# Reading a nanobody interface, one change at a time

A lone lysine stands on a strand at this binding site, beside helices dotted with leucines and acidic side chains. The target is a DUF4440 domain-containing protein from Actinomycetes, and the binder is a nanobody. All structures and binding outcomes here are computational estimates, and none has been measured.

Target sequence: MPDRHSDEQHILSLEDLRYEAVLSSDFDAFAELCHEELVYAHSNGERDDLRGYVDKCRQGVYVYHRIDHPVDQVKILGDIALVLGEMQAELTIRGTRTELDNSALAVWIRVGTSWKLLAYQPTPKPVKAALGQRGPTASAGSTP

Starting nanobody: EVQLVESGGGLVQAGGSLRLSCVASGITLSGRILAWYRQPPGNERDWVATIGTLSTYYADSVKGRFTVSRDNAKNTLYLQMNSLEPEDTATYYCWDYRAKIWGQGTLVTVSS

Numbering runs sequentially along each chain, without an antibody scheme. Every change is in the binder, and each variant is compared with the parent sequence, the best design up to that point.

## 1. Positions 33 and 52

Isoleucine 33 to methionine in CDR1 accompanies glycine 52 to leucine in CDR2. Ile33 rests on target Leu33, while Gly52 grazes target Leu17. The pair appears to compromise predicted binding severely. Both new side chains reach Leu17, the pose shifts, and binder Leu54 and Ser55 lose target Glu20, suggesting crowding against the helix.

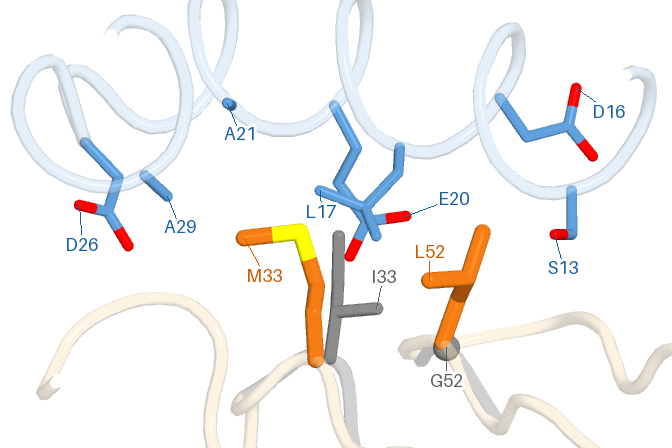
Isoleucine 33 to methionine and glycine 52 to leucine near target Leu17 and Glu20, with old side chains overlaid in gray, new ones orange and target residues blue. Each close-up shows one of several predicted models, with close polar atoms joined by dashes; only those that persist from model to model count as bonds in the text.

## 2. Position 97

Tyrosine 97 to histidine alters a CDR3 residue that hydrogen-bonds to target His10 and lies against Leu14. Honestly, the modelled mutant looks like a step backward. Histidine only brushes its neighbours, probably lacking the reach for either of tyrosine's jobs.

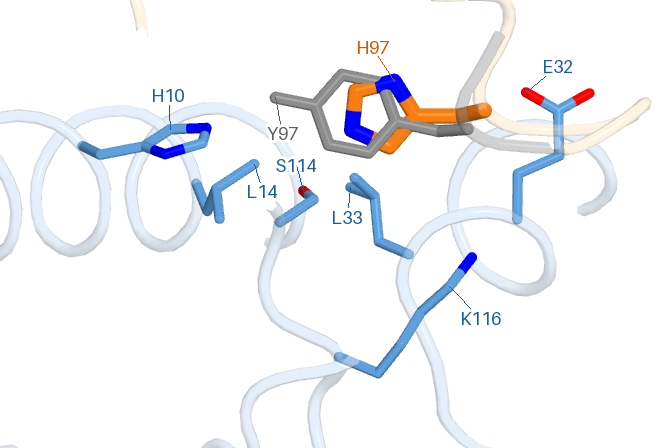
Tyrosine 97 to histidine, near target His10 and Leu14.

## 3. Positions 55 and 57

Serine 55 to aspartate and tyrosine 57 to phenylalanine both fall in CDR2. Ser55 hydrogen-bonds to target Glu20, and Tyr57 covers Ser13, Asp16 and Leu17. Compared with the parent sequence, they produce much looser predicted binding. No reliable pose emerges. Aspartate may be repelled by Glu20, although the changes cannot be separated.

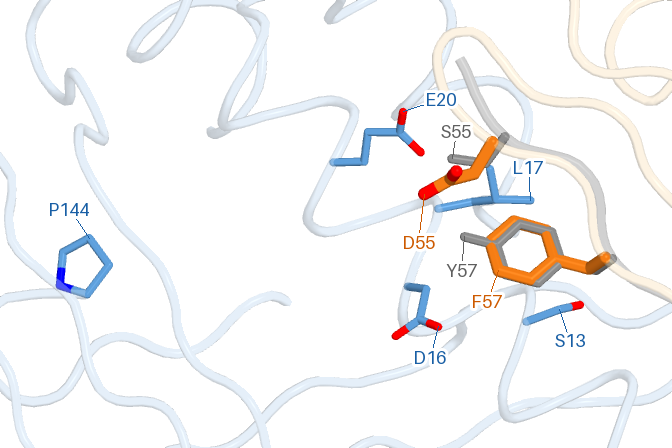
Serine 55 to aspartate and tyrosine 57 to phenylalanine, near target Asp16 and Glu20.

## 4. Positions 33 and 54

Isoleucine 33 to asparagine comes with leucine 54 to arginine in CDR2. The old residues touch target Leu33 and Glu20, respectively. The pair appears to boost predicted binding and enters the parent sequence. Asn33 meets target Leu17 and hydrogen-bonds to Glu32, while Arg54 lies against Glu20, although binder Ser55 loses its bond there. Both plausibly suit an acidic surface.

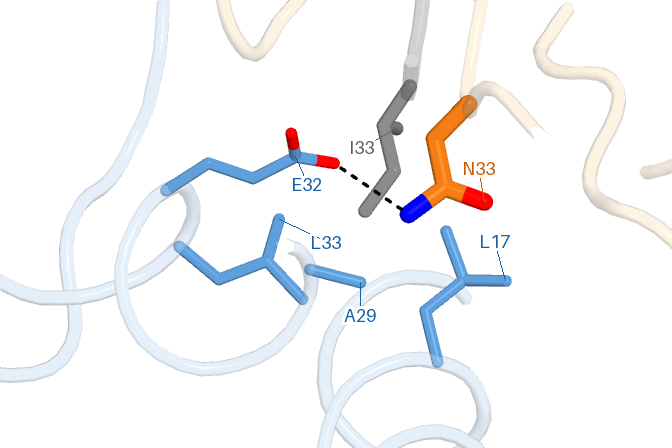
Isoleucine 33 to asparagine, near target Leu17 and Glu32.

## 5. Positions 31 and 97

Glycine 31 to tyrosine in CDR1 joins tyrosine 97 to methionine. Gly31 has no steady partner, whereas Tyr97 holds target His10 and Leu14. The modelled mutant looks like a large step backward and has no dependable pose. Methionine cannot replace the hydroxyl, but added bulk at 31 could also matter.

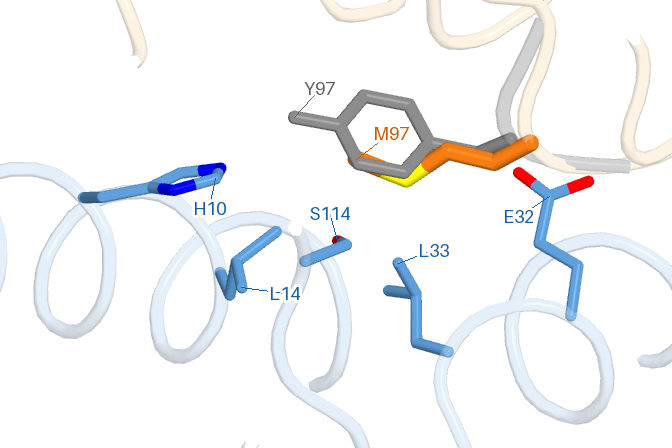
Tyrosine 97 to methionine, overlaid on the parent pose near target His10 and Leu14.

## 6. Positions 57 and 97

Tyrosine 57 to aspartate and tyrosine 97 to phenylalanine alter the contacts around target Asp16 and His10, respectively. Together they produce looser predicted binding. Phe97 nestles among target leucines but cannot hydrogen-bond to His10, and Asp57 brings negative charge beside Asp16. Either could be costly.

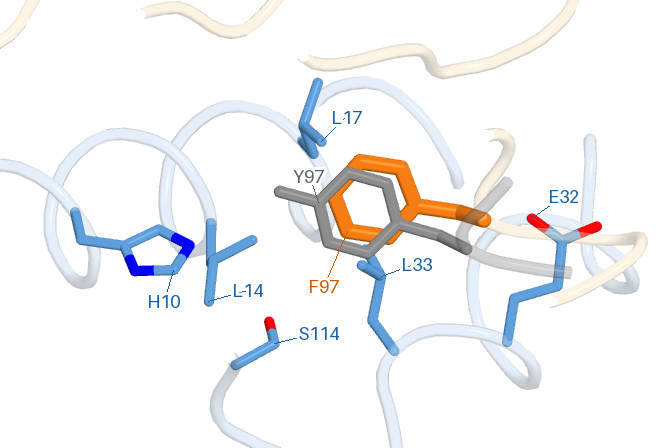
Tyrosine 97 to phenylalanine, near target His10, Leu14, Leu17 and Leu33.

## 7. Position 31

Glycine 31 to asparagine adds a side chain where there is no steady target contact. In the prediction, it appears to be neutral, and the parent sequence stays. Asn31 just skims target Asp26, probably too lightly to matter.

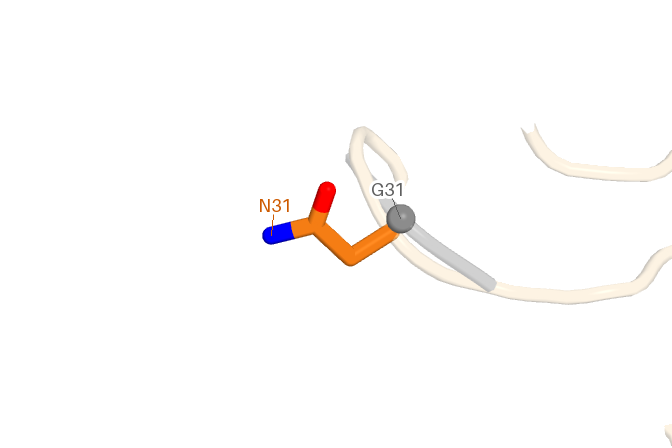
Glycine 31 to asparagine, with no target residue close enough to draw.

## 8. Positions 59 and 98

Alanine 59 to leucine in CDR2 accompanies arginine 98 to tyrosine in CDR3. Ala59 grazes target Ser6 and Gln9, and Arg98 forms a salt bridge with Glu32. The modelled mutant looks like a setback. Leu59 rests on Ser6 and Tyr98 on Glu32, but the bridge and binder Asn33's bond to Glu32 disappear, a likely cost.

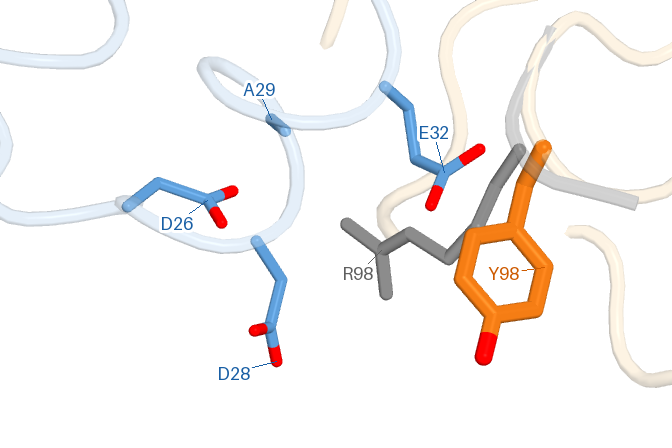
Arginine 98 to tyrosine, near target Asp26 and Glu32.

## 9. Positions 58 and 98

Tyrosine 58 to arginine in CDR2 joins arginine 98 to isoleucine. Tyr58 brushes target Gln9, while Arg98 pairs with Glu32. The combination produces far looser predicted binding, with no trustworthy pose. Losing the charge at 98 is one possible cause.

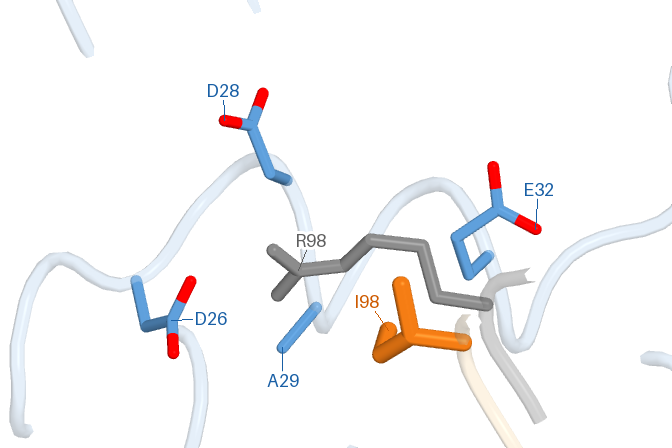
Arginine 98 to isoleucine, near target Asp26 and Glu32.

## 10. Positions 33 and 97

Asparagine 33 to serine and tyrosine 97 to valine replace the hydrogen-bond partners of target Glu32 and His10. They appear to compromise predicted binding badly. The pose shifts: Ser33 bonds to target Glu20, Val97 settles by Leu33, and binder Tyr37 leaves target Thr113. The shorter side chains may fail to hold the original alignment.

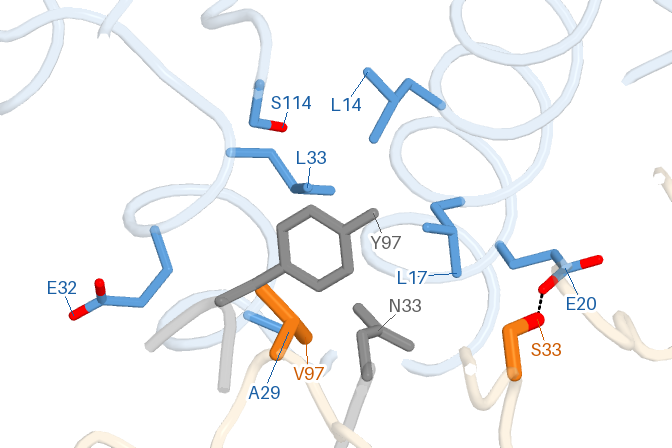
Asparagine 33 to serine and tyrosine 97 to valine, near target Glu20, Glu32 and Leu33.

## 11. Position 98

Arginine 98 to glutamate reverses the charge facing target Glu32. Honestly, the modelled mutant looks like a major step backward. Glu98 still touches Glu32, and binder Lys100 takes over the salt bridge, but Asn33 loses its bond. This single change suggests that the acidic patch favors positive charge at 98 itself.

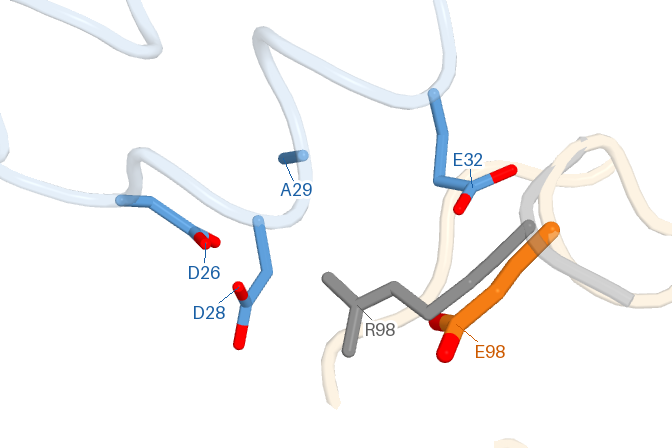
Arginine 98 to glutamate, near target Asp26, Asp28 and Glu32.

## 12. Position 99

Alanine 99 to serine alters a CDR3 residue with no steady target contact. It produces tighter predicted binding and joins the parent sequence. Serine has no steady partner either, so contacts do not explain the gain.

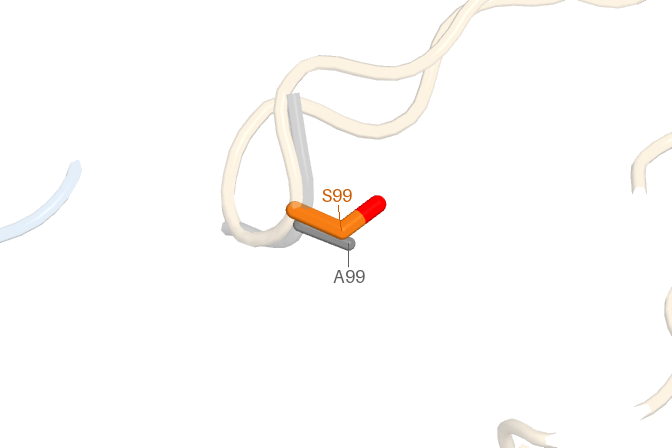
Alanine 99 to serine, with no target residue close enough to draw.

## 13. Positions 54 and 57

Arginine 54 to isoleucine accompanies tyrosine 57 to phenylalanine. In the current parent, Arg54 forms a salt bridge with target Glu20 and Tyr57 hydrogen-bonds to Asp16. The pair appears to weaken predicted binding. Phe57 keeps the packing and Ile54 grazes Glu20, but both polar links vanish, which probably explains the decline.

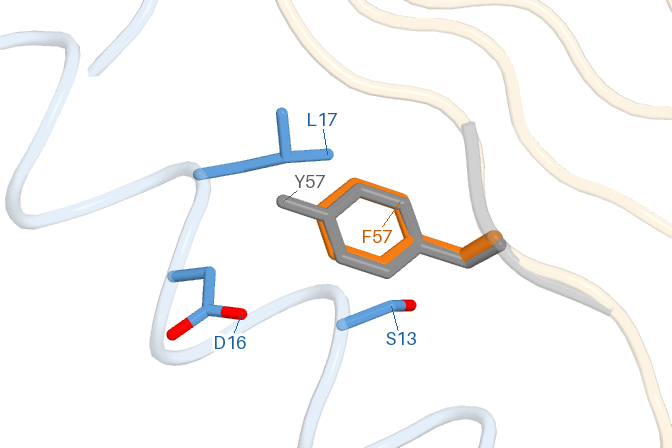
Tyrosine 57 to phenylalanine, near target Ser13, Asp16 and Leu17.

## 14. Positions 33 and 54

Asparagine 33 to valine and arginine 54 to leucine replace polar partners of target Glu32 and Glu20. The modelled mutant looks like a step backward. Backbone hydrogen bonds reach both glutamates, but seemingly cannot make up for the side-chain links, and binder Tyr57 loses its bond to target Asp16.

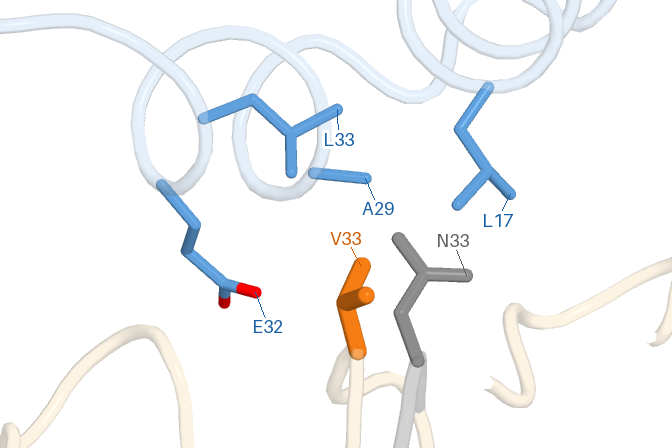
Asparagine 33 to valine, near target Leu17 and Glu32.

## 15. Positions 33 and 54

Asparagine 33 to isoleucine and arginine 54 to leucine restore the starting residues in place of those bonded to target Glu32 and Glu20. Against the parent sequence, they produce looser predicted binding. Ile33 returns to target Leu33, and Leu54 touches Glu20 without a salt bridge. This supports the polar pair without showing which member matters more.

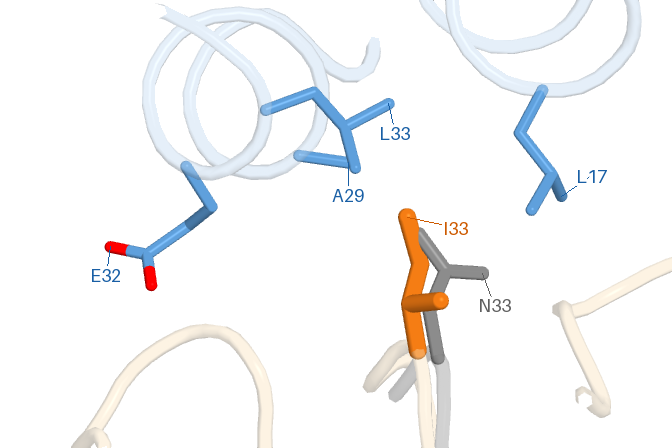
Asparagine 33 to isoleucine, near target Glu32 and Leu33.

## 16. Positions 57 and 100

Tyrosine 57 to arginine comes with lysine 100 to glutamate in CDR3. Tyr57 covers the helix and bonds to target Asp16, while Lys100 sits near the like-charged target Lys116. The pair appears to boost predicted binding and is carried forward. Arg57 forms a salt bridge with Asp16 and Glu100 with Lys116, although Arg54's bridge lapses. Better charge matching is the likely reason, with the credit undivided.

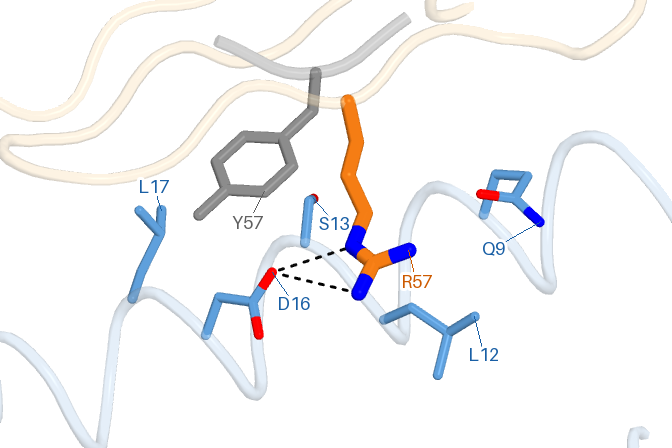
Tyrosine 57 to arginine, near target Leu12, Ser13 and Asp16.

## 17. Positions 55 and 57

Serine 55 to arginine and arginine 57 to proline replace a hydrogen-bond partner of target Glu20 and the salt-bridge partner of Asp16. The modelled mutant looks like a setback. Arg55 pairs with Glu20, but Pro57 cannot pair with Asp16, and binder Tyr37 loses its bond to target Thr113. Proline may also distort the backbone.

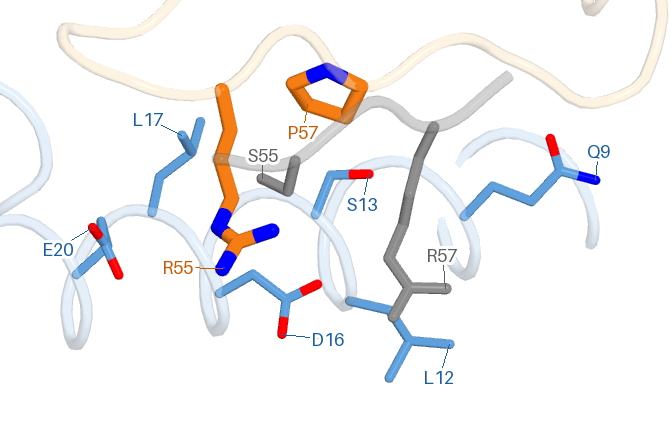
Serine 55 to arginine and arginine 57 to proline, near target Asp16 and Glu20.

## 18. Position 50

Threonine 50 to lysine lengthens a CDR2 residue tucked against target Ser13 and Leu17. It produces much looser predicted binding, and no convincing pose is found. A long, charged side chain probably fits poorly against this uncharged patch.

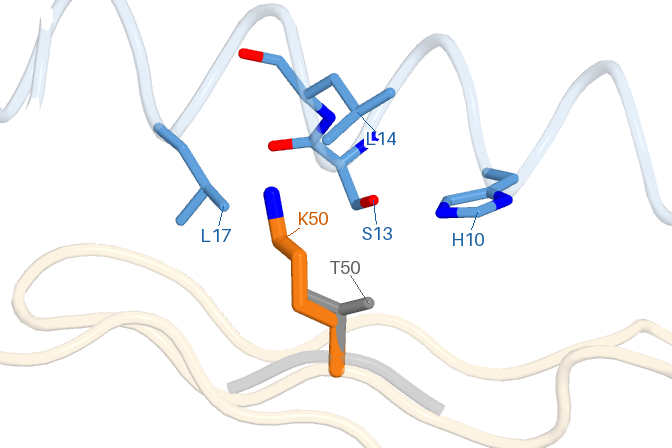
Threonine 50 to lysine, overlaid on the parent pose near target Ser13 and Leu17.

## What this target wants

The best design is variant 16, carrying Asn33, Arg54, Arg57, Ser99 and Glu100. Its modelled interface is confident, and its predicted binding is far better than at the start.

Final nanobody: EVQLVESGGGLVQAGGSLRLSCVASGITLSGRNLAWYRQPPGNERDWVATIGTRSTRYADSVKGRFTVSRDNAKNTLYLQMNSLEPEDTATYYCWDYRSEIWGQGTLVTVSS

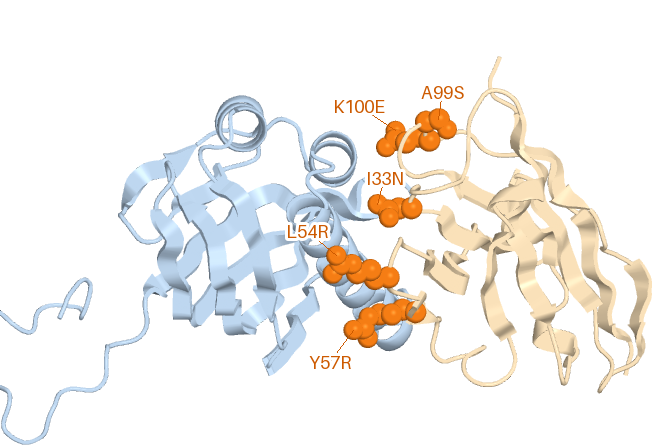
The final complex, with the target pale blue, the binder pale orange and changed side chains as orange spheres.

The predictions favor charges matched to their neighbours: binder Arg98 facing target Asp26 and Glu32, Arg57 facing Asp16, and Glu100 facing Lys116. They also favor tyrosine at 97, whose ring and hydroxyl can serve target Leu14 and His10 together.

Along the helix, the models keep compact Thr50 against target Ser13 and Leu17, Asn33 against Leu17, and polar Thr53, Arg54 and Ser55 around Glu20. Unchanged framework residues complete the interface, with Trp47 on target Gln9 and His10, and Tyr37 and Trp102 on Thr113. Ser99 is favored for reasons the contacts leave unexplained.

The predictions argue against glutamate at 98, lysine at 50 and replacing Tyr97. With less certainty, since those changes come in pairs, they also disfavor acids at 55 or 57 and hydrophobic residues at both 33 and 54.